Researcher: The target is Fels-1 prophage protein: MSTELKQKLIALLEEQFIRSDDKVTFDYVMQRKIKSLGYHLQRNFAISLSGRRRGFIDCLVTTPDGQRCAIEVDKKSPRKRSLMKLADLPADMSGFVLLRDGKHPLRYVENGVDVIRATKFKQ

The starting nanobody, numbered sequentially along its chain, is: QLQLVESGGGLVQAGGSLRLSCTASGSTLLMGWFRQGPGKEREFVASIFVDTGAKYYVDSVKGRFTISRDNAKNTLYLQMNSLKSEDTAVYYCAAYPLDPSDPRLHWGKGTRVTVSS

In silico complex, binder last:
């Protein structure tokens, strides 16, 4: 499991975002931040879950040397579906929830999944 | 299942050049080259993101190796110039499929490059 990529993304994405409740605008800014590192971002990445059901991950980040990290983008609190999908990731893929808003701690763990809250730009 | 077939390895004298090729059986997101030298761990060499054409290299090959891709043929190339004995390795093609439901990195069987002094 690549914890280096996950920690780089957490550091990048927990810092100063533009203020927005709009997911489309948030996703655009997130995409620009990730691409500035030379990383690739796929949206709506499909994975196989337990019981043969298929789930979609909001964002899959791929580095030039092939490391991957999955990100679920939620609003004020992690959705149960987000936590379930991230818990079912392949063993060699890391993941976390990124909250766009809310009052949760900046970093915490829920159901074994790291949850990070983005801070607003120049708050 | 995505298949990757390498070619172009061989014996070459130091200072010489070789061109490696890798043909993919399907659409890819990321294609790249890794190598494993004697007694060493496999290391990243170069890669290209298919959709943007962005290219990346490990520092030790910058200026000497050039990665490129023929999109119509699904074929990845590695032009290796100014070869050194330390470039001796088995070179592996690797790729992520474009299909997001297959999250695995796929590997070719490798092609051997030997650089003699």
């Amino acid at each position: 499991m690549s914890t280096e990529l996950k920690q780089k993304l957490i550091a990048l994405l927990e810092e100063q975002f533009i203020r927005s409740d709009d997911k489309v605008t948030f996703d655009y800014v997130m995409q620009r931040k990730i691409k500035s590192l030379g990383y690739h971002l796929q949206r709506n990445f499909a994975i196989s879950l337990s019981g043969r059901r298929r789930g979609f991950i909001d964002c899959l980040v791929t580095t030039p040397d092939g490391q991957r990290c999955a990100i679920e983008v939620d609003k004020k609190s992690p959705r149960k579906r987000s936590l379930m999908k991230l818990a079912d990731l392949p063993a060699d893929m890391s993941g976390f929830v990124l909250l766009r808003d809310g009052k949760h701690p900046l970093r915490y763990v829920e159901n074994g999944v790291d949850v990070i809250r983005a801070t607003k730009f120049k708050q | 299942q995505l298949q990757l077939v390498e070619s172009g390895g061989g014996l070459v004298q130091a200072g010489g050049s070789l061109r490696l090729s890798c043909t993919a059986s399907g659409s890819t997101l990321l294609m790249g080259w890794f190598r494993q030298g004697p007694g060493k761990e496999r290391e990243f060499v170069a890669s290209i993101f298919v959709d943007t054409g962005a290219k990346y290299y490990v520092d030790s090959v910058k200026g000497r190796f050039t990665i490129s891709r023929d999109n119509a043929k699904n074929t990845l190339y590695l032009q290796m110039n100014s070869l050194k004995s330390e470039d001796t390795a088995v070179y592996y093609c690797a790729a992520y499929p474009l299909d997001p439901s297959d999250p695995r990195l796929h590997w070719g069987k490798g092609t051997r490059v030997t650089v003699s002094s």

Modeller: All structures and outcomes here are computed predictions, not measurements.

Researcher: Would you expect changing the binder's serine 47 to tryptophan to destabilise the complex?

Modeller: Yes, it is predicted to be greatly destabilised. Ser47 hydrogen-bonds to the backbone of target Pro64. With tryptophan no reliable binding arrangement emerges, plausibly because the ring cannot fit so near that loop.

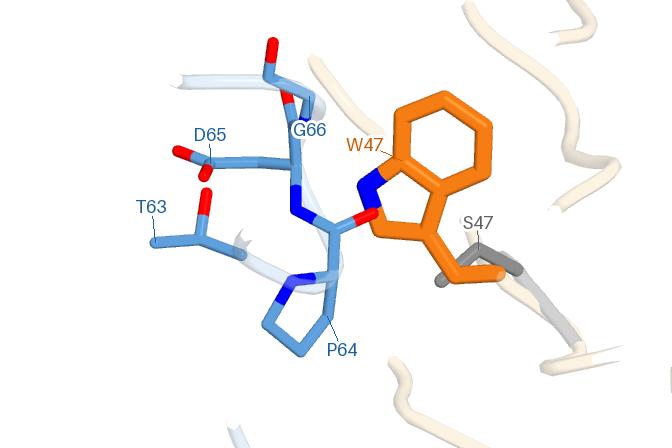
Serine 47 (gray) to tryptophan (orange), overlaid on the earlier pose, with target residues Thr63 to Gly66 in blue. These views use one predicted model apiece and draw its polar contacts as dashes; the description keeps to bonds found in a majority of the models.

Researcher: What happens to binding with tyrosine 96 to tryptophan?

Modeller: Predicted binding deteriorates sharply. Tyr96 rests against target Thr62, Gly66 and Arg68 and hydrogen-bonds to Gly66's backbone. The variant cannot be placed with confidence, suggesting the double ring is the wrong shape.

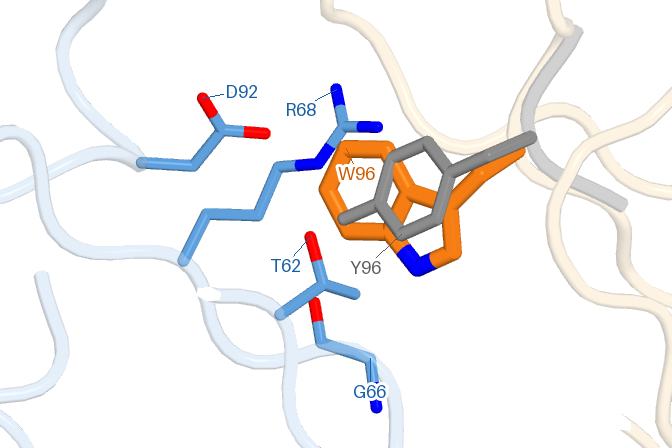
Tyrosine 96 to tryptophan, with target Thr62, Gly66, Arg68 and Asp92.

Researcher: Claim: the aspartate 102 to asparagine design and the incumbent bind about equally. True or false?

Modeller: False; it is predicted to bind far better and becomes the incumbent. Asp102 only grazes target Arg68 and Asn102 makes no lasting contact, so contacts don't explain this. Removing the negative charge may alter how the binder's loop settles.

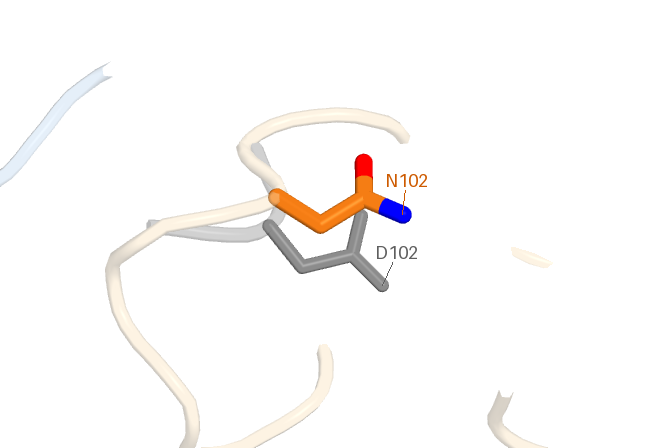
Aspartate 102 to asparagine, with no target residue near enough to draw.

Researcher: Does leucine 29 to histidine, with tyrosine 96 to tryptophan, improve recognition?

Modeller: No, modelled recognition worsens greatly. Leu29 only brushes target His40, Gln42, Thr62 and Arg68, while Tyr96 is well seated, and the pair of changes leaves no convincing complex. Trp96 did that alone, so histidine's effect is unknown.

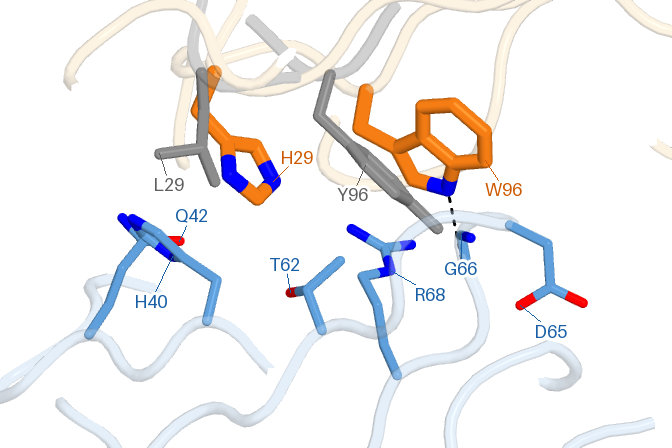
Leucine 29 to histidine and tyrosine 96 to tryptophan, with target His40, Thr62, Gly66 and Arg68.

Researcher: Would you expect proline 103 to threonine to destabilise the complex?

Modeller: No, predicted stability is about the same, and the incumbent stays. Both residues hydrogen-bond through their backbone to target Arg68 and touch target Ile47. Threonine trades target Met93 for Phe45, apparently an even exchange of nonpolar contacts.

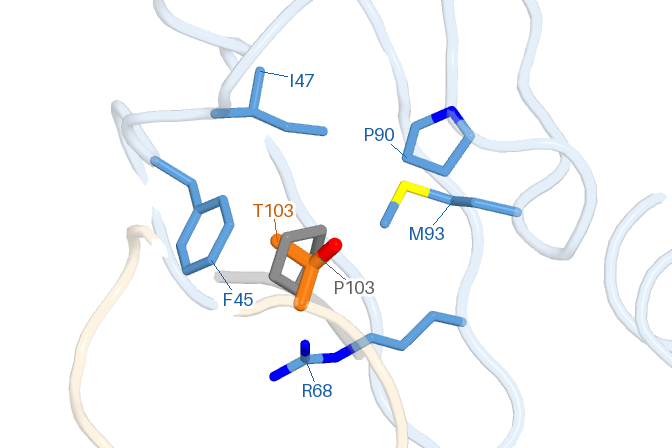
Proline 103 to threonine, with target Phe45, Ile47, Arg68 and Met93.

Researcher: What happens with leucine 29 to glutamate plus phenylalanine 49 to glutamine?

Modeller: Predicted binding deteriorates severely, with no dependable placement. Phe49 covers target His40, Thr62, Thr63 and Pro64, and Leu29 skirts that patch. Polar replacements probably suit it poorly, though neither change is isolated.

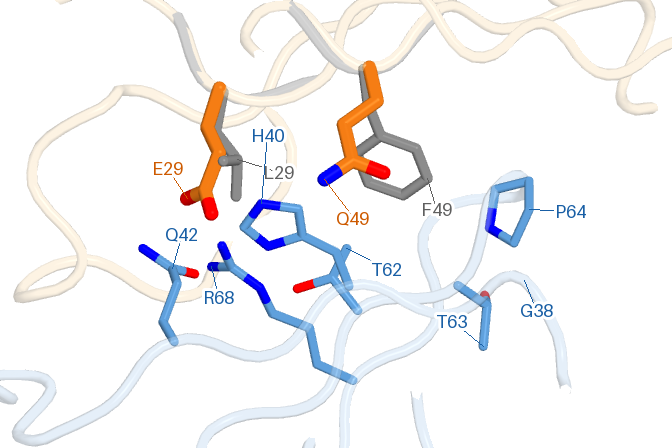
Leucine 29 to glutamate and phenylalanine 49 to glutamine, overlaid on the earlier pose, with target His40, Thr62 and Pro64.

Researcher: True or false: proline 100 to serine binds about as well as the incumbent?

Modeller: False; it is predicted to bind better and is carried forward. Pro100 lies against target Phe45 and Ala46, which serine hardly reaches. However, binder Ser101 now meets target Ile47 and hydrogen-bonds to target Ser48, while binder Arg104 forms a salt bridge with target Asp92. Losing proline's rigidity may let these neighbours settle in.

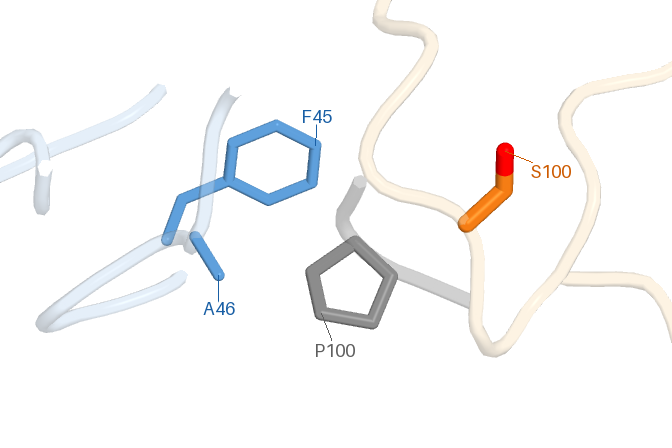
Proline 100 to serine, with target Phe45 and Ala46.

Researcher: Does serine 101 to tyrosine improve recognition?

Modeller: No, computed recognition is essentially unaffected, so serine stays. Tyrosine keeps the contact with target Ile47, spreads over Ala46, Ser48 and Arg54, and bonds to Ser48 backbone to backbone. Covering more surface brings no evident benefit here.

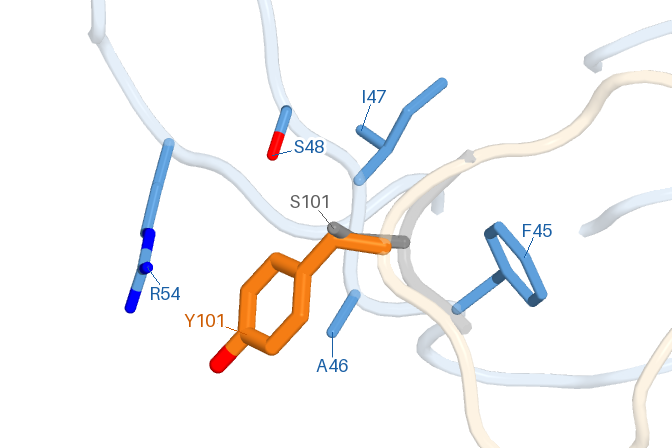
Serine 101 to tyrosine, with target Ala46, Ile47, Ser48 and Arg54.

Researcher: Would tyrosine 96 to phenylalanine, with arginine 104 to leucine, destabilise the complex?

Modeller: No, it is predicted to be stabilised, and both changes are kept. Phe96 loses the hydrogen bond but still sits against target Thr62, Gly66 and Arg68. Leu104 exchanges the salt bridge for contact with target Pro90. Binder Leu29 and Leu30 also settle onto target Thr62 and Pro64, respectively. Nonpolar packing seems to outweigh the lost polar bonds, but neither change can be credited alone.

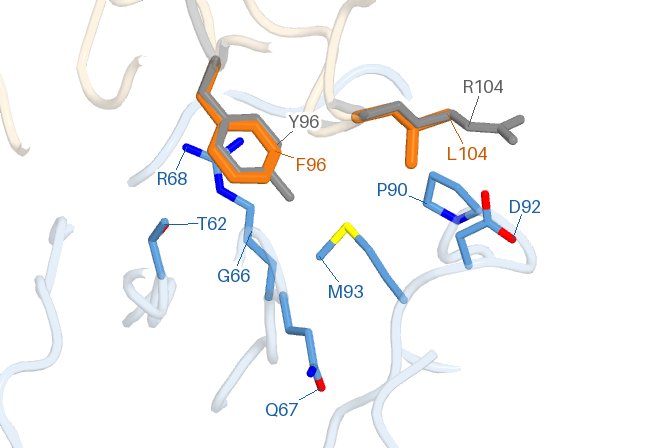
Tyrosine 96 to phenylalanine and arginine 104 to leucine, with target Thr62, Gly66, Arg68, Pro90 and Asp92.

Researcher: What happens with phenylalanine 49 to asparagine and proline 103 to threonine?

Modeller: Predicted binding falls steeply, and no trustworthy complex forms. The incumbent's Phe49 covers target His40, Thr62 and Pro64, while its Pro103 meets target Ile47, Pro90 and Met93. Threonine was tolerated in an earlier design, so losing the aromatic ring is the likelier cause.

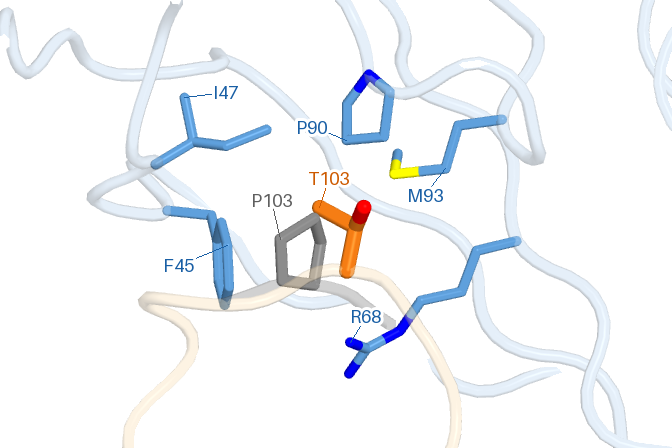
Proline 103 to threonine, overlaid on the earlier pose, with target Ile47, Arg68, Pro90 and Met93.

Researcher: Claim: phenylalanine 96 to glutamine leaves binding about equal. True or false?

Modeller: False; predicted binding is far worse. The ring against target Thr62, Gly66 and Arg68 is gone, and the binder's placement becomes uncertain. Given tryptophan's result too, this site appears to need a single aromatic ring.

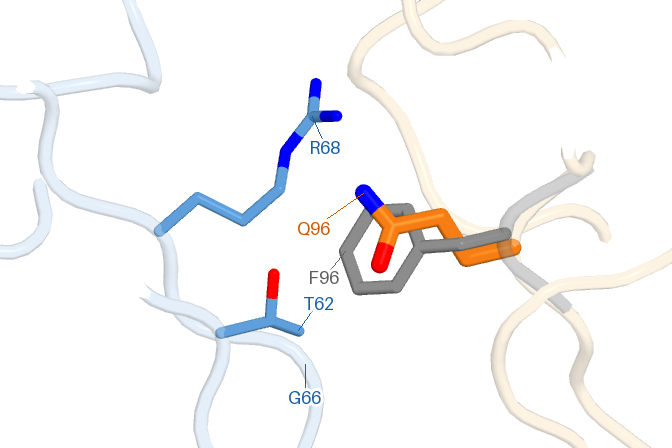
Phenylalanine 96 to glutamine, with target Thr62, Gly66 and Arg68.

Researcher: Does asparagine 102 to tyrosine, with proline 103 to tyrosine, improve recognition?

Modeller: No, modelled recognition is much worse. Both tyrosines hydrogen-bond through their backbones to target Arg68, which Asn102 only skims. Position 103 swaps target Ile47 for Phe45, and binder Leu105 reaches target Gly66. But binder Leu29 and Leu30 lose target Thr62 and Pro64, and binder Ser101 loses its backbone bond to target Ser48. The added bulk may shift the wider interface.

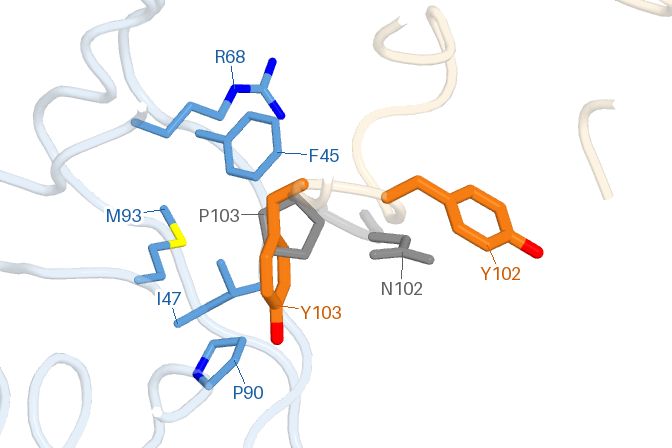
Asparagine 102 to tyrosine and proline 103 to tyrosine, with target Phe45, Ile47, Arg68, Pro90 and Met93.

Researcher: Would you expect serine 47 to leucine to destabilise the complex?

Modeller: Yes, the prediction is a large destabilisation, with no clear docking. Leucine's side chain cannot hydrogen-bond to target Pro64's backbone and, like tryptophan, probably crowds it.

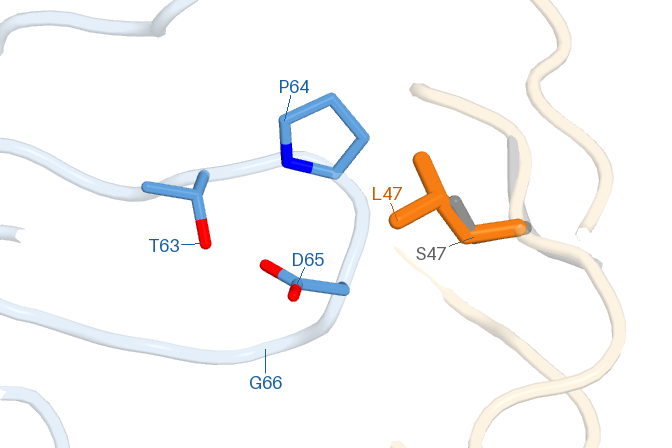
Serine 47 to leucine, overlaid on the earlier pose, with target residues Thr63 to Gly66.

Researcher: What happens with leucine 29 to phenylalanine and threonine 52 to serine?

Modeller: Binding is expected to deteriorate. Phe29 adds target Gln42 and Arg68 to leucine's contacts with His40 and Thr62, but binder Phe49 loses target Thr62, so the rings may compete for room. Position 52 has no persistent contact either way, although an indirect effect remains possible.

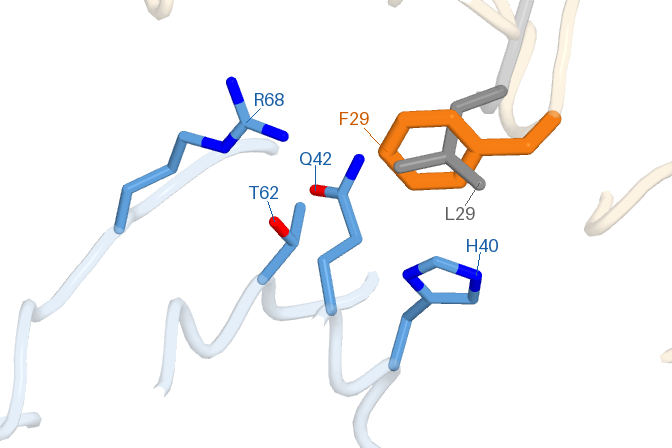
Leucine 29 to phenylalanine, with target His40, Gln42, Thr62 and Arg68.

Researcher: True or false: leucine 30 to glycine roughly matches the incumbent?

Modeller: False; it is predicted to bind far worse, without a settled position on the target. Glycine removes the side chain resting on target Pro64 and may also loosen the binder's loop.

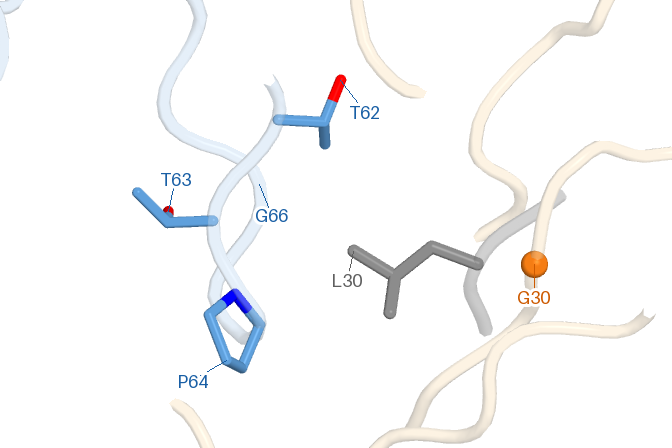
Leucine 30 to glycine, with target Thr62, Thr63, Pro64 and Gly66.

Researcher: Does phenylalanine 49 to tyrosine, with proline 103 to threonine, improve recognition?

Modeller: No, predicted recognition worsens greatly, and no credible complex remains. An added hydroxyl may fit badly where Phe49 meets target His40, Thr62 and Pro64. Still, threonine's earlier tolerance predates the changes at 100 and 104, so losing Pro103 could matter too.

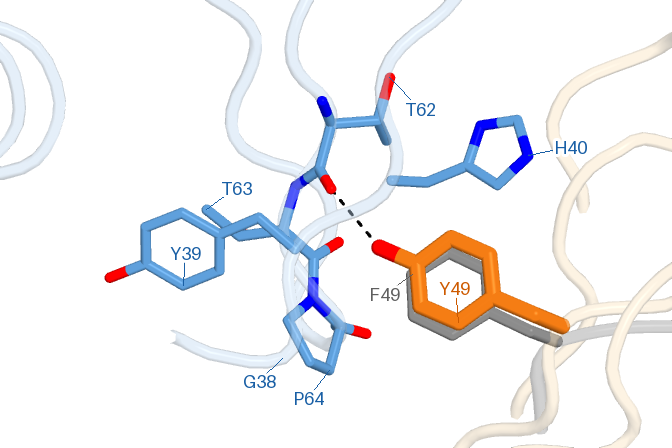
Phenylalanine 49 to tyrosine, with target Gly38, His40, Thr62 and Pro64.

Researcher: Which design ranks highest overall?

Modeller: The one combining tyrosine 96 to phenylalanine, proline 100 to serine, aspartate 102 to asparagine and arginine 104 to leucine. It has a confidently modelled interface and is predicted to bind far better than the start: QLQLVESGGGLVQAGGSLRLSCTASGSTLLMGWFRQGPGKEREFVASIFVDTGAKYYVDSVKGRFTISRDNAKNTLYLQMNSLKSEDTAVYYCAAFPLDSSNPLLHWGKGTRVTVSS

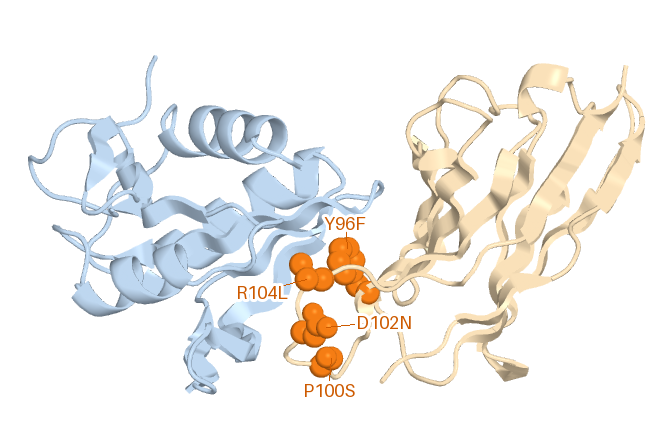
The final complex, with the target pale blue, the binder pale orange and side chains that differ from the start as orange spheres.

Researcher: What does this target want from a binder?

Modeller: The predictions favor close nonpolar packing around target His40, Thr62 and Pro64, supplied by binder Leu29, Leu30, Phe44, Phe49 and Tyr56. They favor a small hydrogen-bond donor at binder position 47, and a single aromatic ring at 96 against target Thr62, Gly66 and Arg68.

Along the binder's long loop, they favor serine over proline at 100 and neutral asparagine over aspartate at 102. Position 101 bonds to target Ser48, the backbone of a compact 103 bonds to target Arg68, and Leu104, assessed only alongside Phe96, covers target Pro90.

They argue against bulk at 47, tryptophan or glutamine at 96, and glycine at 30. On the less direct evidence of paired changes, they also disfavor more polar side chains at 49, phenylalanine at 29, and tyrosines at both 102 and 103.